Q: How can a small helical binder hold a surface where hydrophobic side chains and exposed backbone lie among charges of both signs? The site belongs to a phage tail assembly protein from Fusobacteriaceae.

The target sequence is MKETNETEDKNIEEKAETQPKNIKPKIELKEDKVIVTLGGPITFNGEKIGKIELDFNSITGAEICEAESESLGKFFTPLPDVNYSTAYQAAIAAKASGIPFEAILELKSKDFRVITECTKGFLLG

The starting minibinder is EESFDEFFEELMREQFPPKRYRPGLKQLRKEFPEEFSDEFPDDEDFDEALDELDEDDLMALFARFLVRLARLRRRYRREARRERRRQ

This is the structural model for those sequences.
Amino acid sequence: MKETNETEDKNIEEKAETQPKNIKPKIELKEDKVIVTLGGPITFNGEKIGKIELDFNSITGAEICEAESESLGKFFTPLPDVNYSTAYQAAIAAKASGIPFEAILELKSKDFRVITECTKGFLLG
Amino acid sequence: EESFDEFFEELMREQFPPKRYRPGLKQLRKEFPEEFSDEFPDDEDFDEALDELDEDDLMALFARFLVRLARLRRRYRREARRERRRQ
Repeated sequence: MKETNETEDKNIEEKAETQPKNIKPKIELKEDKVIVTLGGPITFNGEKIGKIELDFNSITGAEICEAESESLGKFFTPLPDVNYSTAYQAAIAAKASGIPFEAILELKSKDFRVITECTKGFLLG
Repeated sequence: EESFDEFFEELMREQFPPKRYRPGLKQLRKEFPEEFSDEFPDDEDFDEALDELDEDDLMALFARFLVRLARLRRRYRREARRERRRQ
């Protein structure tokens, strides 16, 4: 009775080991730019996105204002400090990379977290 | 003497795959303790806290502090240039 389940346990373990590789994002820092290789590449408007290059030094005051407006217009969150808003962090990352805000929002959670954490480091650091 | 730029570039040359985040953060803590003191005031607790974090949390923490250290590298380069002009 209990011995018949041993084969299924092996199959379960093999399926777990043969599941898609645990693909995590990779982070490189070259000069003043942060390069994130996505663990889950996406396609946005027919364009494939597998790497995001964040150039925080390129961001203008107009882009900061636009990022704040875009994030608040899409996600109503009454935060006392917008620098802690992940939506704002994502909108700033969109300006730093030239990738549309909507495309950043389609990133898988691990990739999105890395992108917003890099941006948070820029904003607060 | 070892300059901050040489140290930072050597650290970044190894590329930071996920399994390197924990030793990289420990090394950064040793070299720049002031950058970690607000979150980790006790050195002995830092290593223990890192060992308890999962890889996703380690990656997020590494990403946040790596960007902060890149800003320090720029400030260091500017200050070194200003001192050369005074001499």

A: It has to cover nonpolar surface without stranding polar groups away from water. Each effect comes from comparing computed interfaces, so neither structures nor outcomes are measured.

Q: After swapping D to E at position 56 and A to N at position 63, in the binder's fifth helix, how well does it bind? D56 forms salt bridges with target K24 and K110, while A63 grazes target I27, V114, E117 and C118.

A: Probably less well, so the start remains the running best. No reliable pose emerges. Asparagine may crowd a snug spot, or glutamate may misplace the charge.

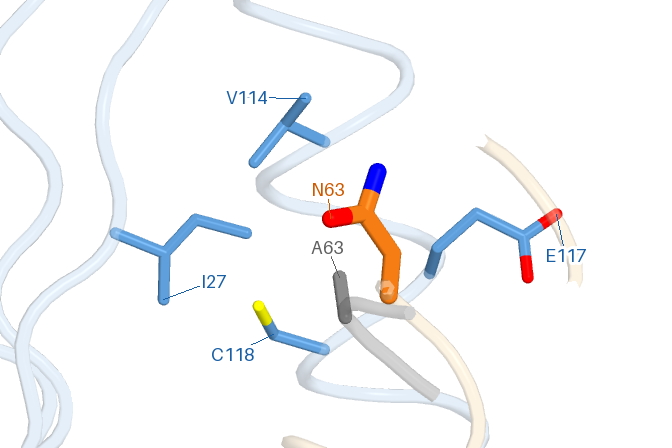
A to N at position 63, old side chain gray and new orange, with target I27, V114, E117 and C118 in blue. Each close-up shows one of several predicted models, with close polar atoms joined by dashes; some don't hold up in repeat predictions, and the text doesn't count them.

Q: Are R to F at position 64 and R to Q at position 74 good or bad news? R64 pairs with target E117 but lies against positive K120, and R74 brushes target N57.

A: Good news: predicted binding rises, and both carry forward. F64 rests on target K120, G121 and L124, while Q74 hydrogen-bonds to target D32. Replacing charge repulsion with packing may help, though either swap could be responsible.

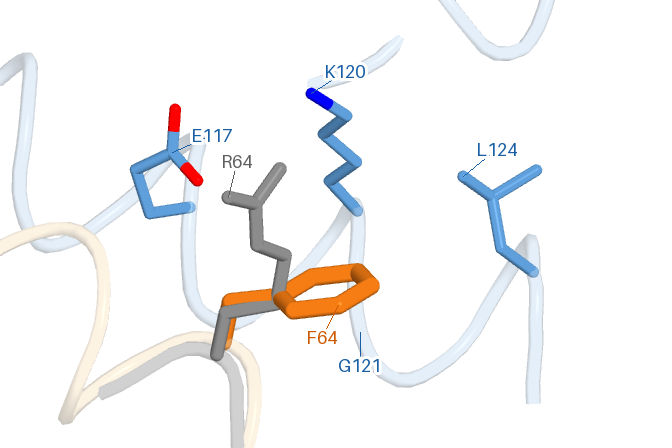
R to F at position 64, with target E117, K120, G121 and L124.

Q: Is the effect of F to Y at position 64 with A to G at position 70 positive, negative or null? F64 covers target K120, G121 and L124, and A70 meets target L29.

A: Strongly negative for predicted affinity, so both are dropped. The pose is uncertain. Tyrosine's hydroxyl may be hard to accommodate, and glycine may loosen the helix.

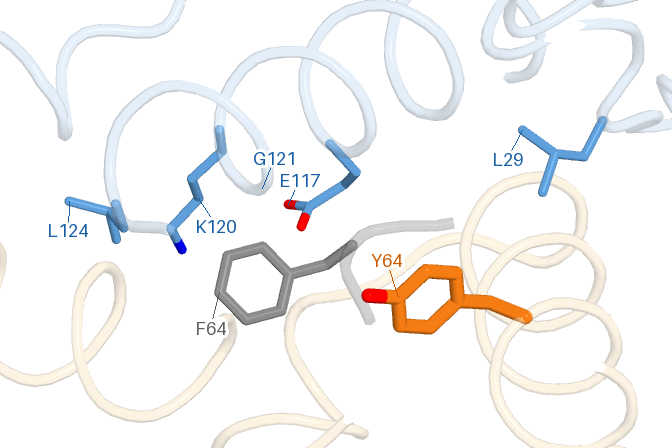
F to Y at position 64, overlaid on the earlier pose, with target L29, E117, K120, G121 and L124.

Q: Do A to V at position 70 and R to Y at position 71 make a better or worse binder? A70 touches target L29, while R71 lies against target F122 and hydrogen-bonds to its backbone.

A: A much worse one in the prediction, and neither stays. There is no dependable pose. Valine's branching suits helices poorly, and tyrosine may fit badly, but their effects cannot be separated.

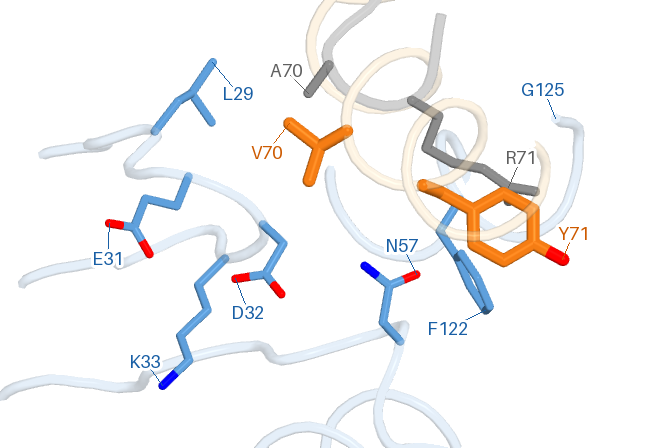
A to V at position 70 and R to Y at position 71, with target residues including L29, D32 and F122.

Q: Relative to the running best, is E to D at position 55 tighter or looser? E55 now only skims target K24.

A: Predicted to be looser, so E55 stays. Aspartate skims K24 too. Its shorter reach may matter, but the contacts show no clear cause.

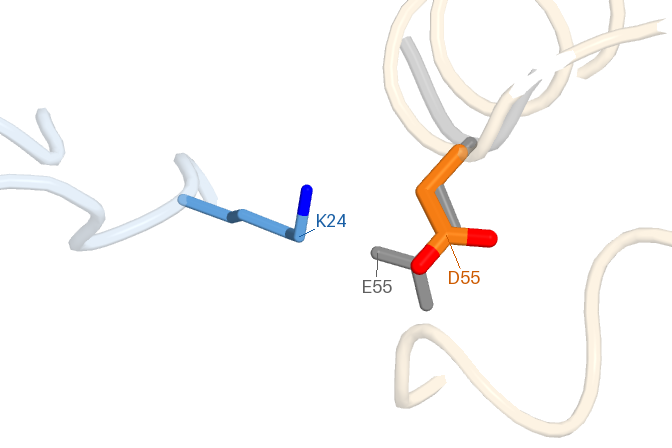
E to D at position 55, with target K24.

Q: How well does it bind after R to K at position 68 and R to M at position 71? R68 touches target G121 and G125, and R71 still holds target F122.

A: Probably better, and both are kept. K68 retains those contacts. M71 gives up the hydrogen bond but stays against F122, whose ring plausibly suits a flexible nonpolar neighbor. Binder F64 also gains target E117, and binder V67 gains target V34. Neither swap alone can be credited.

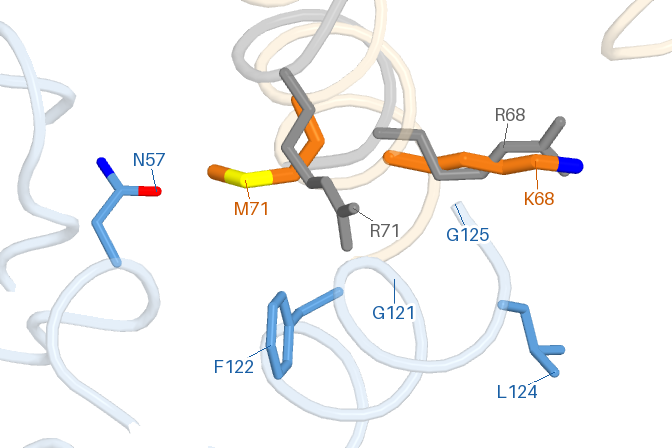
R to K at position 68 and R to M at position 71, with target N57, G121, F122, L124 and G125.

Q: What is the news for E to N at position 55? In the running best, E55 rests against target K24.

A: Predicted binding suffers badly, so glutamate remains. No trustworthy pose results. Since aspartate costs less, negative charge near that lysine probably matters, along with length.

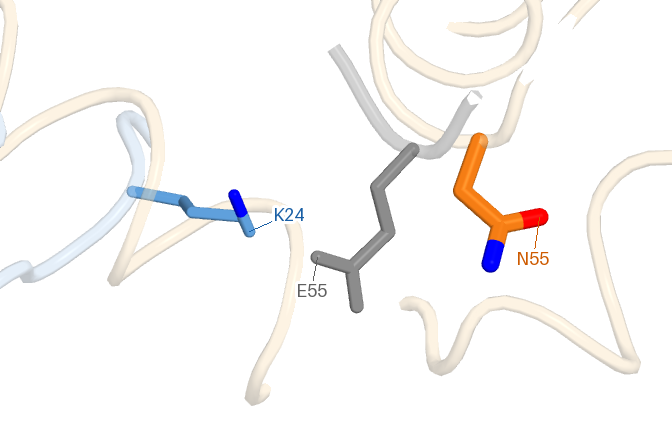
E to N at position 55, overlaid on the earlier pose, with target K24.

Q: Is R to I at position 75 positive, negative or null? R75 just reaches target G125.

A: Sharply negative for computed binding, so R75 stays. The binder cannot be placed reliably, and so faint a contact hardly explains that. Perhaps arginine offers a polar partner to the target's chain end.

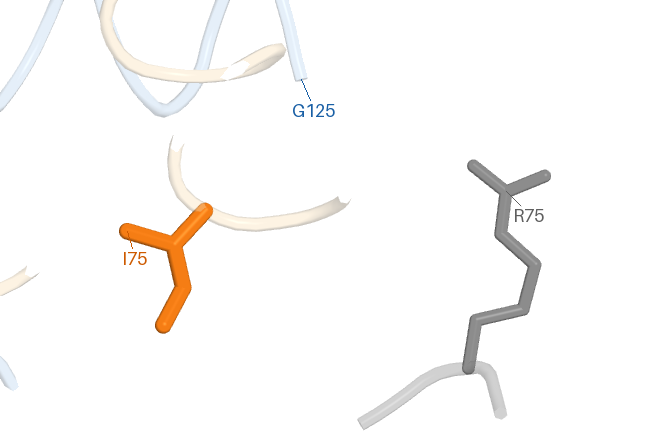
R to I at position 75, overlaid on the earlier pose, with target G125.

Q: Does Q to L at position 15, in the first helix, make a better or worse binder? Q15 grazes target K26 and E28.

A: A better one, as modelled, and it carries forward. L15 has no persistent target contact, and binder D56 loses its salt bridge to target K24. The contacts don't explain the gain, though leucine may stabilize the binder's fold.

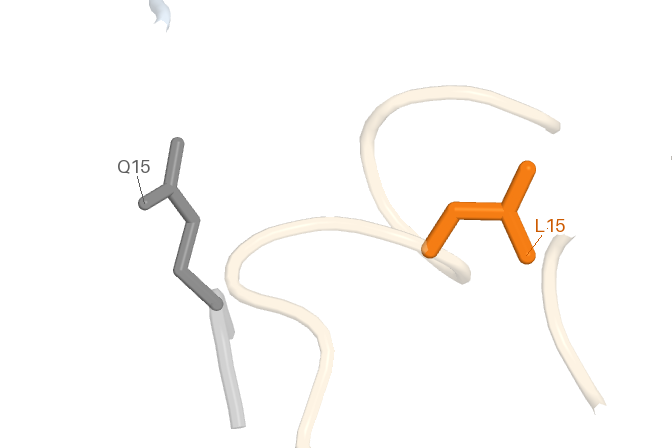
Q to L at position 15, with the old binder overlaid on the new pose.

Q: Is the design with F to W at position 64 tighter or looser? F64 lies on target K120, G121 and L124.

A: Far looser by prediction, so F64 stays. No convincing pose remains. This swap stands alone, which suggests the larger ring doesn't fit against the target's helix.

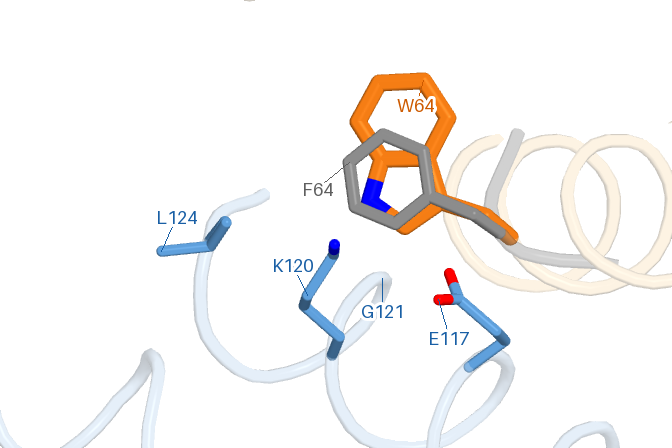
F to W at position 64, with target E117, K120, G121 and L124.

Q: How does it bind with D to S at position 57, A to E at position 60 and F to W at position 64? D57 pairs with target R113, A60 touches target R113 and E117, and F64 covers its usual patch.

A: Probably far less well, and none is kept. The pose is unresolved. Tryptophan alone could account for that, though removing a salt bridge and putting an acid beside E117 may also hurt.

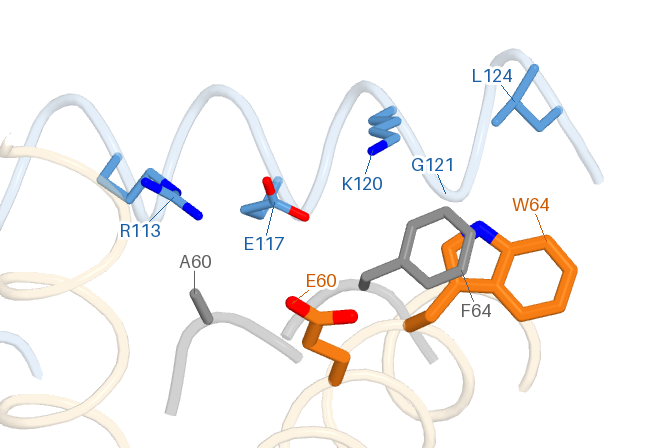
F to W at position 64 and A to E at position 60, with target R113, E117, K120, G121 and L124.

Q: Is M to Q at position 59 good or bad news? M59 sits against target P25 and V114.

A: Good news for expected binding, and Q59 joins the running best. It keeps both contacts and hydrogen-bonds to the backbone of P25, while binder V67 loses target V34. Similar length with a polar tip likely suits this exposed loop.

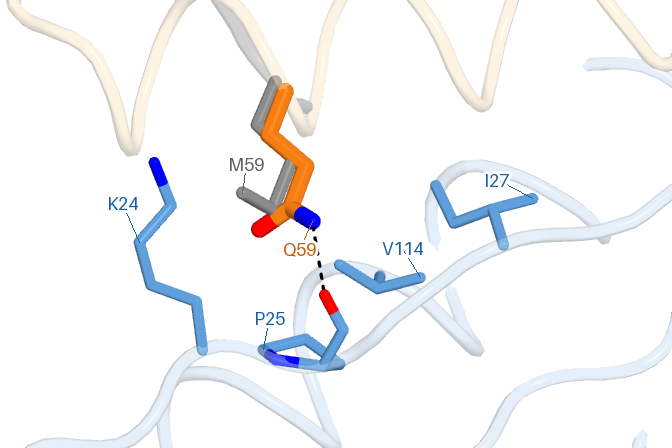
M to Q at position 59, with target K24, P25, I27 and V114.

Q: Which way does L to F at position 66 move affinity? L66 leans on target L29.

A: The predicted effect is strongly negative, so L66 stays. Yet F66 touches target I27, E28, L29 and V34. Elsewhere, binder Q74 shifts its hydrogen bond from target D32 to N57, and target G125 trades binder K68 for R75. The ring may force an awkward fit, but the contacts alone don't explain the loss.

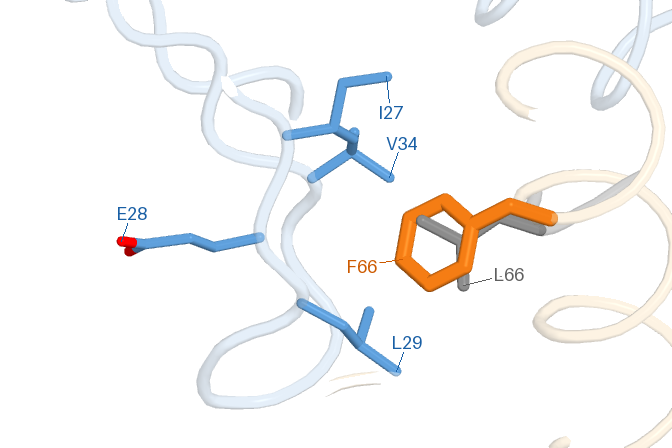
L to F at position 66, with target I27, E28, L29 and V34.

Q: Is the binder better or worse with A to L at position 70? A70 still meets target L29.

A: Predicted to be better, so L70 is kept. It also meets L29, while binder F8 and L66 lose that contact and binder M71 gains target G125. Leucine probably fills the space better while favoring a helix, unlike glycine or valine.

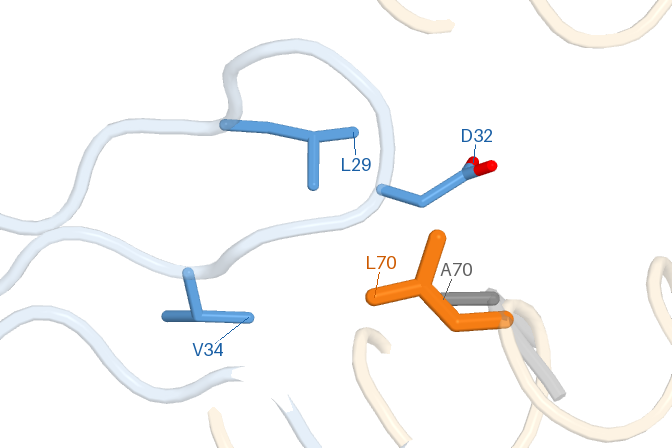
A to L at position 70, with target L29, D32 and V34.

Q: Is binding tighter or looser with E to S at position 1, P to D at position 23 and D to E at position 47? These lie in a loop, the second helix and the fourth helix, without lasting target contact.

A: Tighter in the prediction, and all three carry forward. The new residues also stay off the target, and binder F16 loses target E28, so the gain is unexplained.

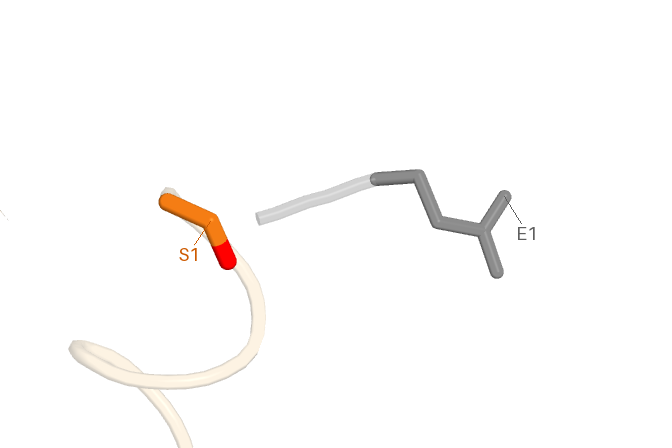
E to S at position 1, with the old binder overlaid on the new pose.

Q: After A to V at position 80, how well does it bind? A80 sits far along the fifth helix, without a stable target contact.

A: Probably about as well as before, so A80 stays. Binder F16 regains target E28, but valine itself engages nothing on the target, which may be why little changes.

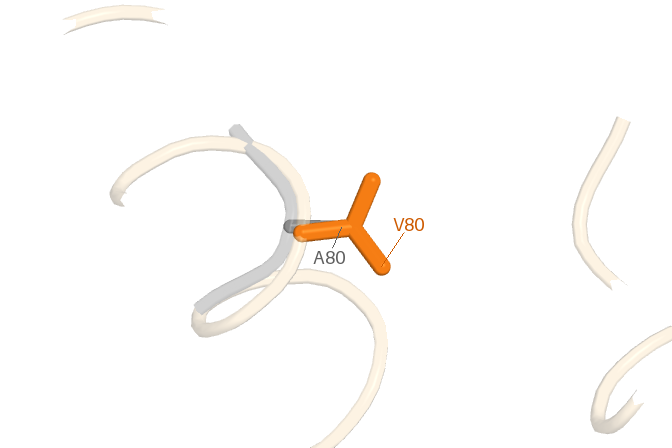
A to V at position 80.

Q: Which design is best overall?

A: The one carrying S1, L15, D23, E47, Q59, F64, K68, L70, M71 and Q74. It has a confidently modelled interface and is predicted to bind far better than the start.

Its sequence is SESFDEFFEELMRELFPPKRYRDGLKQLRKEFPEEFSDEFPDDEDFEEALDELDEDDLQALFAFFLVKLLMLRQRYRREARRERRRQ

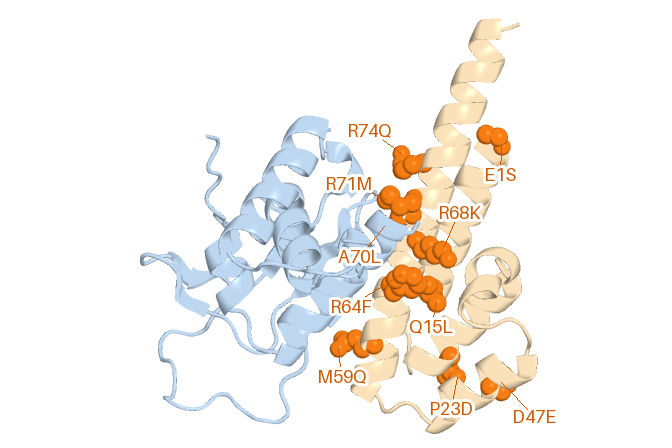
The final complex, target pale blue and binder pale orange, with side chains that differ from the start as orange spheres.

Q: What does this target want from a binder?

A: The predictions favor a main helix with a nonpolar middle and polar ends. In the middle, binder F64, V67 and M71 cover the target around G121 and F122, and small A60 fits against target R113 and E117. Binder L70 joins M12 and F16 on target L29.

At one end, binder acids D56 and D57 pair with target K24, K110 and R113, Q59 bonds to the target's P25 backbone, and glutamate is preferred at binder position 55. At the other, binder R73 and R77 pair with target D32, and R75 bonds to the backbone of target G125.

The predictions argue against tryptophan at binder position 64, phenylalanine at 66, isoleucine at 75, and aspartate or asparagine at 55.